# A nanobody against a nucleotidyltransferase-like protein

The starting design is a nanobody (VHH) that lies along a helix of its target, a nucleotidyltransferase-like protein from Pseudomonadota. Everything said here about structures and binding comes from computed predictions, not from measurement.

Target sequence: MTTRLPEERIVAFLQAALQQPPELLGVWLFGSQANGHANAGSDVDLAVLVAGKVDTVRLWEVGQALATELDLDVDLLDLRAASTVTQYQVITTGRRLWQKDAQAALYESAILSDKTELDAARRELLMEVREQGRVYGKP

Starting nanobody: EVQLVESGGGLVQPGRSLTLSCAASGFISSSFVMGWYRQAPGKQRELVAAIVRETPYYADSVKGRFTISRDNAKNSIYLQMNSLRPEDTALYYCAALDVDDPGNSYWGQGTQVTVSS

This is the structural model for those sequences.
Amino acid sequence: MTTRLPEERIVAFLQAALQQPPELLGVWLFGSQANGHANAGSDVDLAVLVAGKVDTVRLWEVGQALATELDLDVDLLDLRAASTVTQYQVITTGRRLWQKDAQAALYESAILSDKTELDAARRELLMEVREQGRVYGKP
Amino acid sequence: EVQLVESGGGLVQPGRSLTLSCAASGFISSSFVMGWYRQAPGKQRELVAAIVRETPYYADSVKGRFTISRDNAKNSIYLQMNSLRPEDTALYYCAALDVDDPGNSYWGQGTQVTVSS
Repeated sequence: MTTRLPEERIVAFLQAALQQPPELLGVWLFGSQANGHANAGSDVDLAVLVAGKVDTVRLWEVGQALATELDLDVDLLDLRAASTVTQYQVITTGRRLWQKDAQAALYESAILSDKTELDAARRELLMEVREQGRVYGKP
Repeated sequence: EVQLVESGGGLVQPGRSLTLSCAASGFISSSFVMGWYRQAPGKQRELVAAIVRETPYYADSVKGRFTISRDNAKNSIYLQMNSLRPEDTALYYCAALDVDDPGNSYWGQGTQVTVSS
């Protein structure tokens, strides 16, 4: 049985838990809860964008407190600390539950642009590997 | 510390073109990304285009019609808007964000683009 996730309560909880520096700027839901493949026991995958540096232990503690609130496992990640590939997955396969102002949307644009550059760089690297792998066959 | 000033908006007929300009004052390091957002009345602000270093990104609704560019010497970005449609009518904002410190972000006051016959 698929249970609707209480998204407003999740956002309110995170706002309360992260109201001091570093200030919460945005919240995303991703993974199975965002793509419609969730079941009653599915993890809640969340990403946050905060102003300034987030203490890893504090973020983990906030995630555990939320897990208790929801009676579900929670994976809470710092969007800034994630790889470009993970950031891209969060914003394109997940959805933004909340933003303080336009900072989250602006950060998404930066992620999209960084992913475009990463893909272009990977294509260039792959072309170099193909050329090196054919060195003795080069005209 | 950084101020963004947009210009180039106006009233134009459908099918025409406009170029928006955004000049940044103050220090913009390589960790900043710049972009254009727009907000139509009663709607949420949405991404139009962004540029990180020299790599652009475009919203699907404007791909092929809009081009973002950057002139690092003038500390400016531009939005060339071609084949304008009534649905492009909005207040267009320039934005800059420090990806290493996203609380350090800036918005301009906006420039109005109105596409109407």

Numbering runs sequentially along each chain, without an antibody scheme. The binder's framework and CDR3 loop gather around target Leu106, and CDR3 also reaches target Leu49 and Arg80. Farther along the helix, CDR1 touches target Ala110, while CDR2 covers the stretch from Leu112 to Glu117. Each variant is built on the incumbent, the best design so far, and compared with it.

## The CDR loops along the helix

Problem: Binder Val33 rests on target Ala110, Arg53 forms salt bridges with target Asp114 and Glu117, and Leu97 covers target Leu106 and Tyr107. What do V33I, R53Y and L97P do together?

Solution: By the model, this variant is far less likely to bind, and it has no reliable pose. Lost charge and a proline constraining CDR3 are plausible causes, though their effects cannot be separated here.

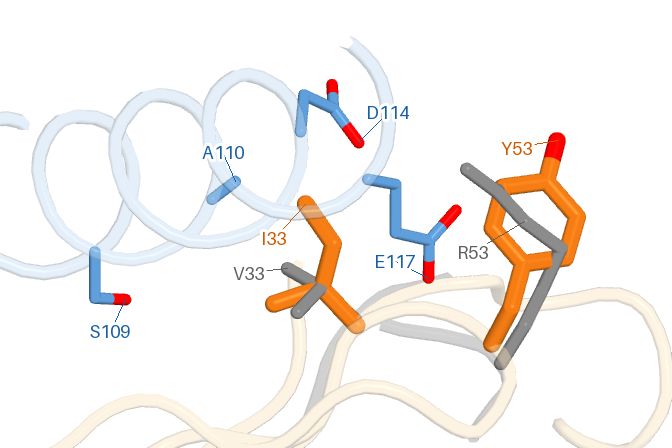
R53Y and V33I are overlaid on the earlier pose near target Ala110, Asp114 and Glu117, with old side chains gray, new ones orange and target residues blue. Throughout, dashed lines are the polar contacts of just the one model drawn; only those that persist from model to model count as bonds in the text.

Problem: What happens when R53S alone replaces the binder arginine paired with target Asp114 and Glu117?

Solution: Predicted binding becomes far less likely, with no dependable placement. Serine is short and uncharged, so the salt bridges probably help anchor the starting design.

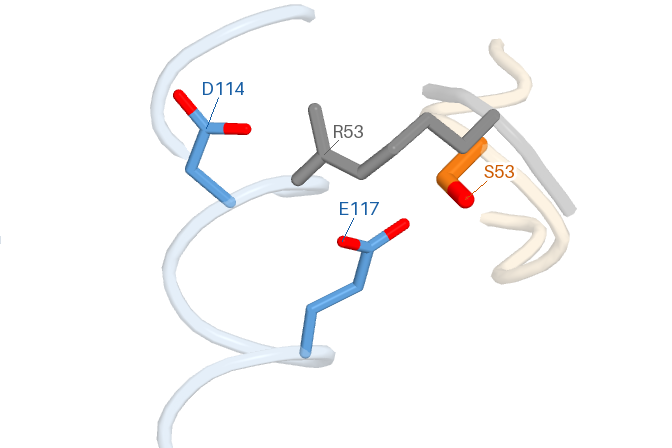
R53S is overlaid on the earlier pose beside target Asp114 and Glu117.

Problem: Binder Ser105 only grazes target Gln103 and Leu106. How does S105E fare?

Solution: The model finds binding far less likely and settles on no clear pose. The faint original contacts do not explain this, although a charge may be costly to bury here.

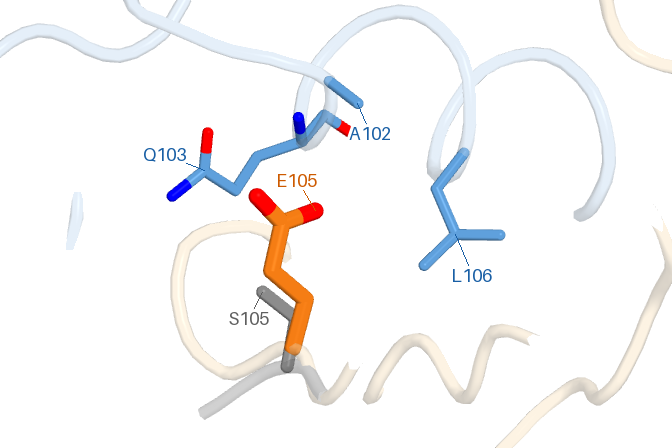
S105E is overlaid on the earlier pose near target Ala102, Gln103 and Leu106.

Problem: Binder Arg53 pairs with target Asp114 and Glu117, Ala96 brushes target Leu106, and Leu97 lies against target Leu106 and Tyr107. What follows from R53Y, A96S and L97D?

Solution: The variant is far less likely to bind, according to the model, which cannot place it reliably. Losing the arginine and pressing aspartate against a hydrophobic patch may both contribute.

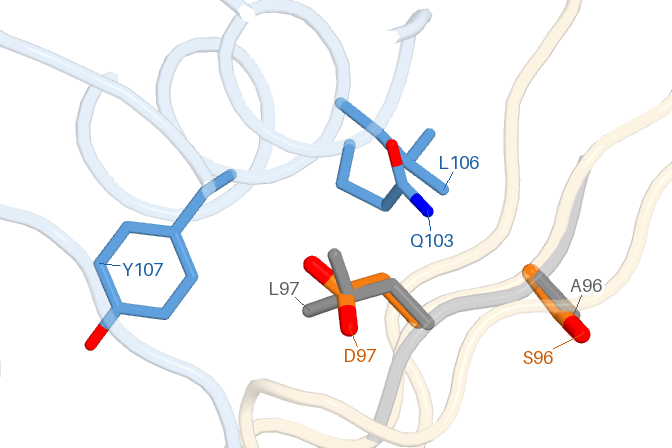
L97D and A96S are overlaid on the earlier pose by target Gln103, Leu106 and Tyr107.

Problem: Binder Pro102 nestles among target Leu49, Arg80 and Tyr107. What does P102Y do?

Solution: The modelled chance of binding falls sharply, and no trustworthy pose emerges. Proline's compact, rigid ring probably suits this part of CDR3 better than bulky tyrosine.

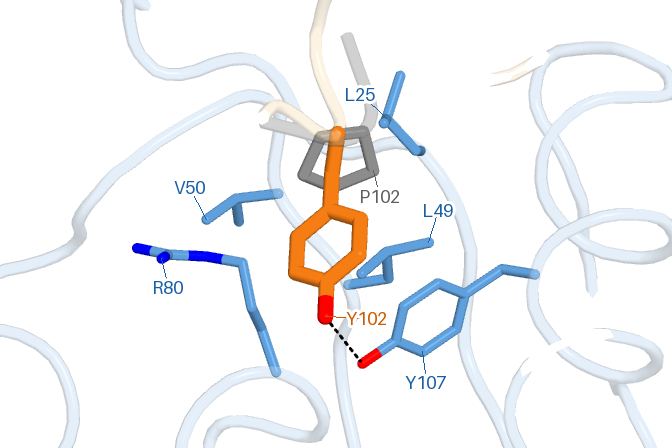
P102Y is shown with target Leu49, Arg80 and Tyr107.

## The edges and centre of the interface

Problem: Binder Tyr57 leans on target Leu112 and Ser113. What comes of removing its hydroxyl with Y57F?

Solution: This variant is far more likely to bind, by the model, and becomes the incumbent. Phe57 keeps those contacts and adds target Ser109. Binder Leu47 now meets target Ala105, Val99 meets target Tyr107, and the Tyr106 backbone hydrogen-bonds to target Gln103. Dropping the hydroxyl may let the whole nanobody settle more snugly.

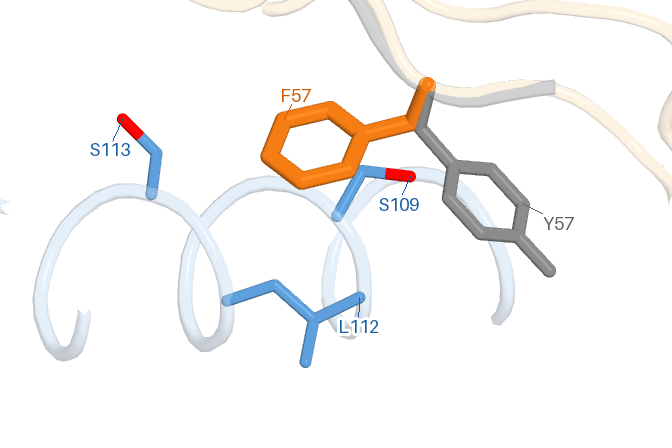
Y57F appears by target Ser109, Leu112 and Ser113, with the old binder overlaid on the new pose.

Problem: Binder Tyr106 hydrogen-bonds through its backbone to target Gln103. What is the effect of Y106K?

Solution: Binding is predicted to be far less likely, and the pose is uncertain. A backbone bond does not explain this, since lysine could make it too; perhaps the aromatic ring supports the shape of CDR3.

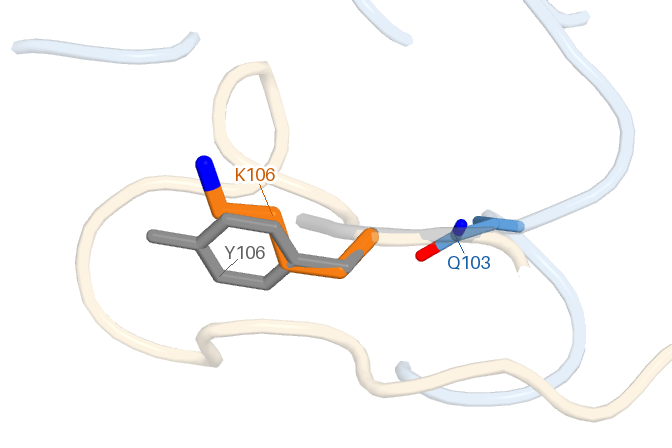
Y106K is overlaid on the earlier pose beside target Gln103.

Problem: Binder Gly35 scarcely reaches target Leu106. What if G35W puts a large ring there?

Solution: The model rates the variant far less likely to bind and gives no credible arrangement. Glycine probably leaves room for target Leu106 that tryptophan would take away.

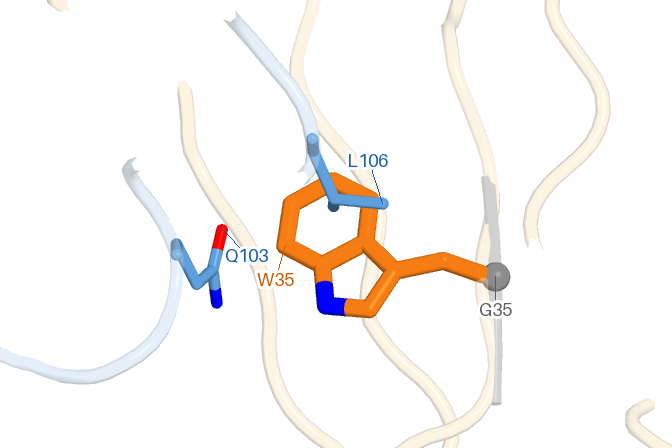
G35W is overlaid on the earlier pose near target Gln103 and Leu106.

## The surfaces facing target Ser113 and Leu106

Problem: Binder Val52 sits against target Ser109, Ala110 and Ser113. How does V52A compare?

Solution: It is about as likely to bind, by the model, so the incumbent stays. Ala52 trades that packing for a backbone hydrogen bond to target Ser113, while some CDR3 contacts with target Leu49, Gln103 and Tyr107 lapse. Valine's extra carbons apparently contribute little.

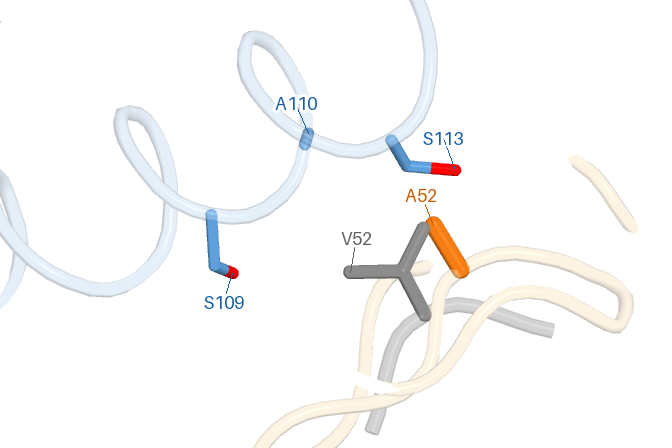
V52A is shown with target Ser109, Ala110 and Ser113.

Problem: Binder Gly35 and Ala95 skim target Leu106, Ala95 also skims target Gln103, and the Tyr106 backbone bonds to that glutamine. What do G35I, A95M and Y106T bring?

Solution: Together they make binding far less likely in the model, with no convincing pose. Crowding around target Leu106 is one possible cause, and loss of the tyrosine ring is another.

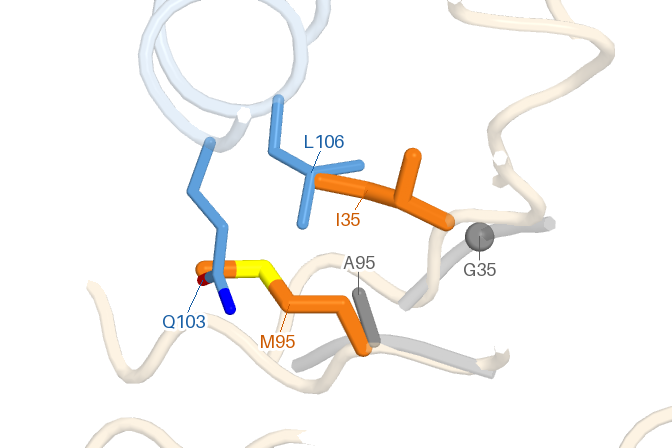
G35I and A95M are overlaid on the earlier pose by target Gln103 and Leu106.

Problem: Binder Ala95 makes only glancing contact with target Gln103 and Leu106. What does A95V change?

Solution: The variant comes out less likely to bind, by the model. Val95 presses on target Leu106, and contacts form elsewhere with target Ala110 and Gln103. However, binder Pro102 leaves target Leu49, and binder Tyr106 and Trp107 lose their hold on target Gln103. The added bulk may shift the binder unfavorably.

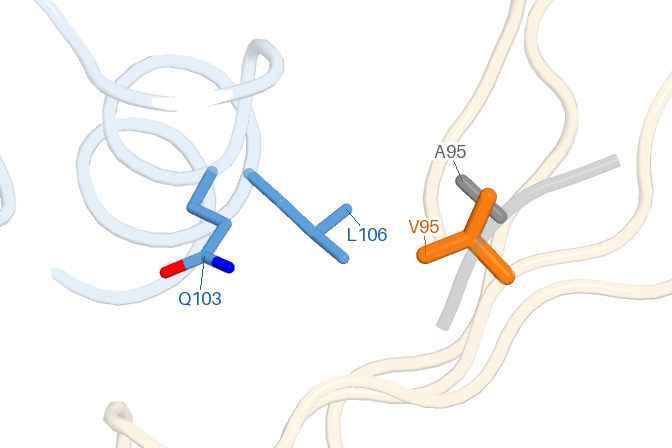
A95V is shown beside target Gln103 and Leu106.

Problem: Binder Val52 still touches target Ser109, Ala110 and Ser113. Where does V52F lead?

Solution: The model judges it more likely to bind, and Phe52 joins Phe57 in the incumbent. The ring spans target Ala110, Ser113 and Asp114. Binder Val33 gains contact with target Ala110, and Thr55 with target Ser113 and Thr116. Broader coverage of the helix seems to outweigh losing binder Arg53's salt bridges and Leu97's contact with target Leu106.

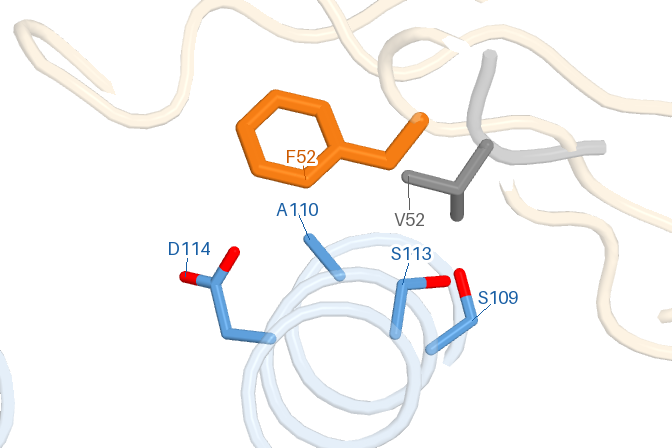
V52F is shown with target Ser109, Ala110, Ser113 and Asp114.

## CDR2 and CDR3 at opposite ends of the helix

Problem: Binder Phe57 lies on target Ser109 and Leu112, the Asp100 backbone bonds to target Arg80, and Ser105 grazes target Asp101 and Gln103. How do F57N, D100E and S105L fare?

Solution: Binding becomes more likely, by the model, and all three mutations are carried forward. Asn57 hydrogen-bonds to target Ser113 and the Ser109 backbone while still touching Leu112. Glu100 keeps the backbone bond, and Leu105 rests on target Ala102 and Gln103. Binder Arg53's salt bridges and Leu97's contact with target Leu106 return, though binder Tyr37 and Pro102 give up some contacts. The new polar bonds and added packing may both help, but no mutation can be credited alone.

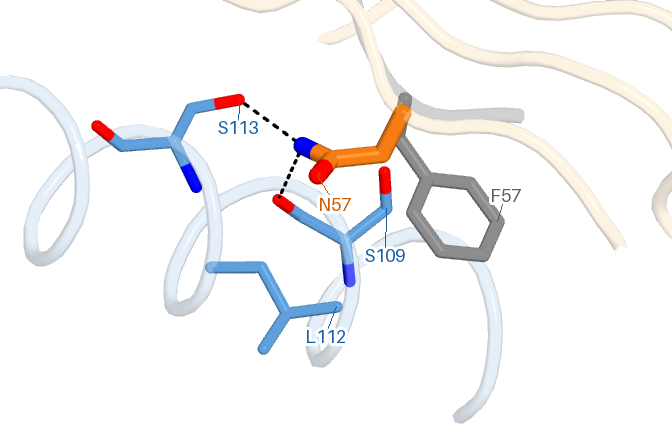
F57N is shown with target Ser109, Leu112 and Ser113.

Problem: Binder Pro102 now touches target Leu25 and Arg80. What does P102Y do in this setting?

Solution: The prediction makes it less likely to bind than the incumbent. Tyr102 lies instead against target Ala51, Gly52 and Lys53. The backbone bond to target Arg80 passes from binder Glu100 to its neighbors, and Leu105 leaves target Ala102. The loop seems to accommodate the larger ring at a cost.

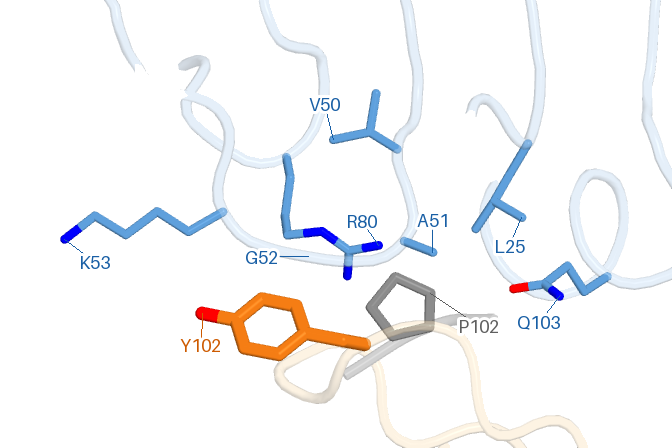
P102Y is shown with target Leu25, Ala51, Gly52, Lys53 and Arg80.

Problem: Binder Arg53 pairs with target Asp114 and Glu117, Asn57 bonds to target Ser109 and Ser113, and Leu105 covers target Ala102 and Gln103. What results from R53S, N57F and L105S?

Solution: By the model, the combination is less likely to bind. Ser53 offers only a hydrogen bond to target Glu117, Phe57 rests on target Ser109 and Leu112, and Ser105 just brushes target Gln103. Contacts gained elsewhere apparently fail to offset the lost salt bridges, hydrogen bonds and packing.

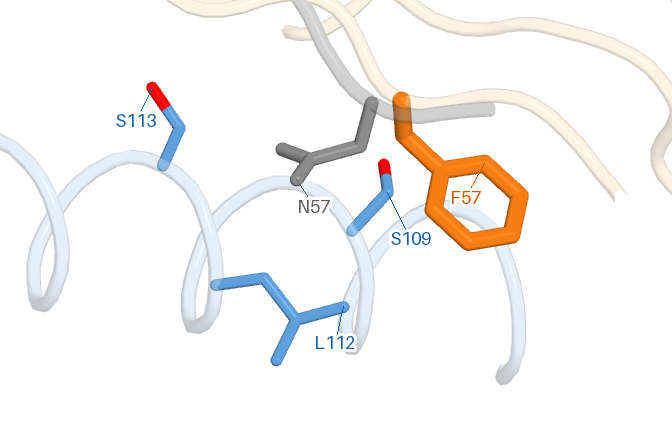
N57F is shown beside target Ser109, Leu112 and Ser113.

Problem: Binder Leu97 fits against target Gln103, Leu106 and Tyr107. What does L97P do alone?

Solution: It leaves the design far less likely to bind in the model, without a reliable pose. Proline probably both shrinks the hydrophobic contact and distorts the CDR3 backbone.

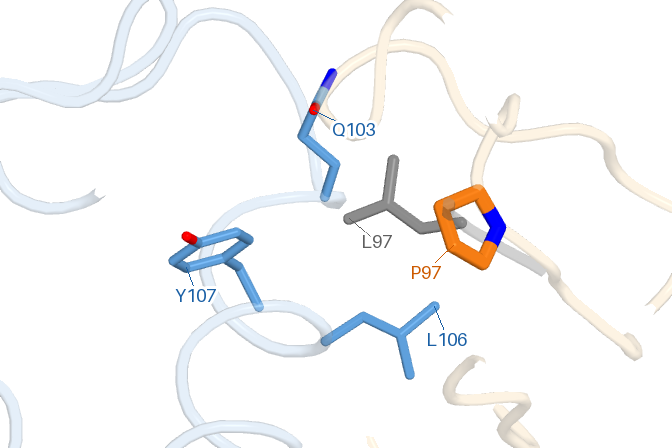
L97P is overlaid on the earlier pose near target Gln103, Leu106 and Tyr107.

Problem: Binder Glu54 grazes target Glu117, Leu97 meets target Gln103, Leu106 and Tyr107, and binder Asp101 skims target Arg80. What about E54R, L97F and D101G?

Solution: The model finds this variant far less likely to bind. Arg54 forms a salt bridge with target Glu117 as Arg53 loses its own, while Phe97 and Gly101 keep their predecessors' partners. Binder Val33 and Leu47 lose contact with target Ala110 and Leu106, respectively. Competing arginines, a bulkier ring or a looser loop could each be responsible.

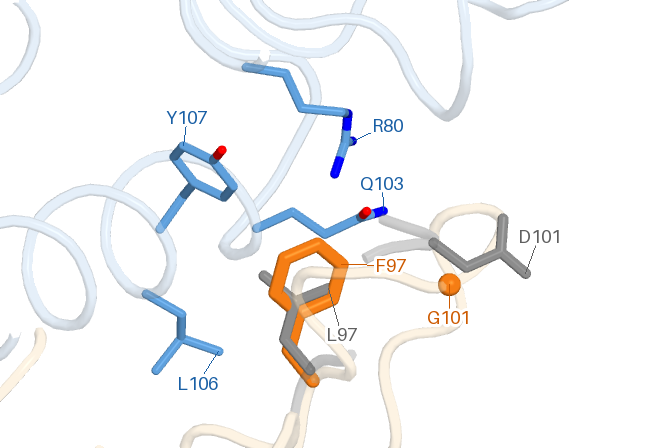
L97F and D101G are shown with target Arg80, Gln103, Leu106 and Tyr107.

## The whole interface

The best design overall carries V52F, Y57N, D100E and S105L, and by the model it is far more likely to bind than the start.

Final nanobody: EVQLVESGGGLVQPGRSLTLSCAASGFISSSFVMGWYRQAPGKQRELVAAIFRETPNYADSVKGRFTISRDNAKNSIYLQMNSLRPEDTALYYCAALDVEDPGNLYWGQGTQVTVSS

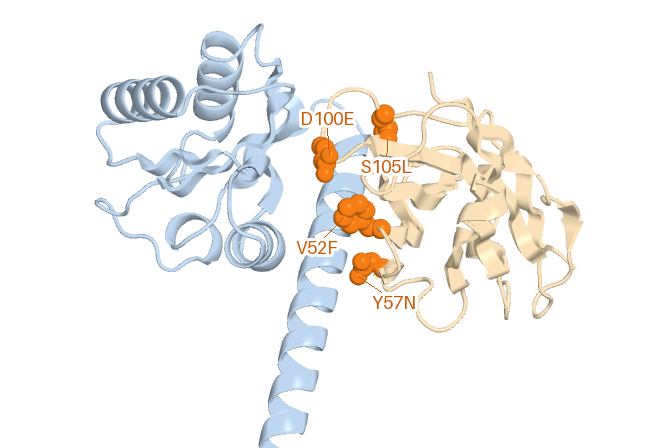
The final complex shows the target in pale blue and the binder in pale orange, with side chains that differ from the start as orange spheres.

The predictions favor a binder that surrounds target Leu106 with the largely hydrophobic Val33, Tyr37, Leu47 and Leu97, while keeping Gly35 and Ala95 small. In CDR2, they favor an aromatic ring at 52 and an arginine at 53 facing target Asp114 and Glu117. At binder position 57, phenylalanine is preferred to tyrosine, and the best design has a hydrogen-bonding asparagine, adopted together with Glu100 and Leu105.

In CDR3, the predictions favor retaining the compact Pro102 and the aromatic Tyr106. They argue against proline at 97, glutamate at 105, removing the positive charge at 53, and adding bulk at 35 or 95, where a light touch on target Leu106 need not mean there is room to fill.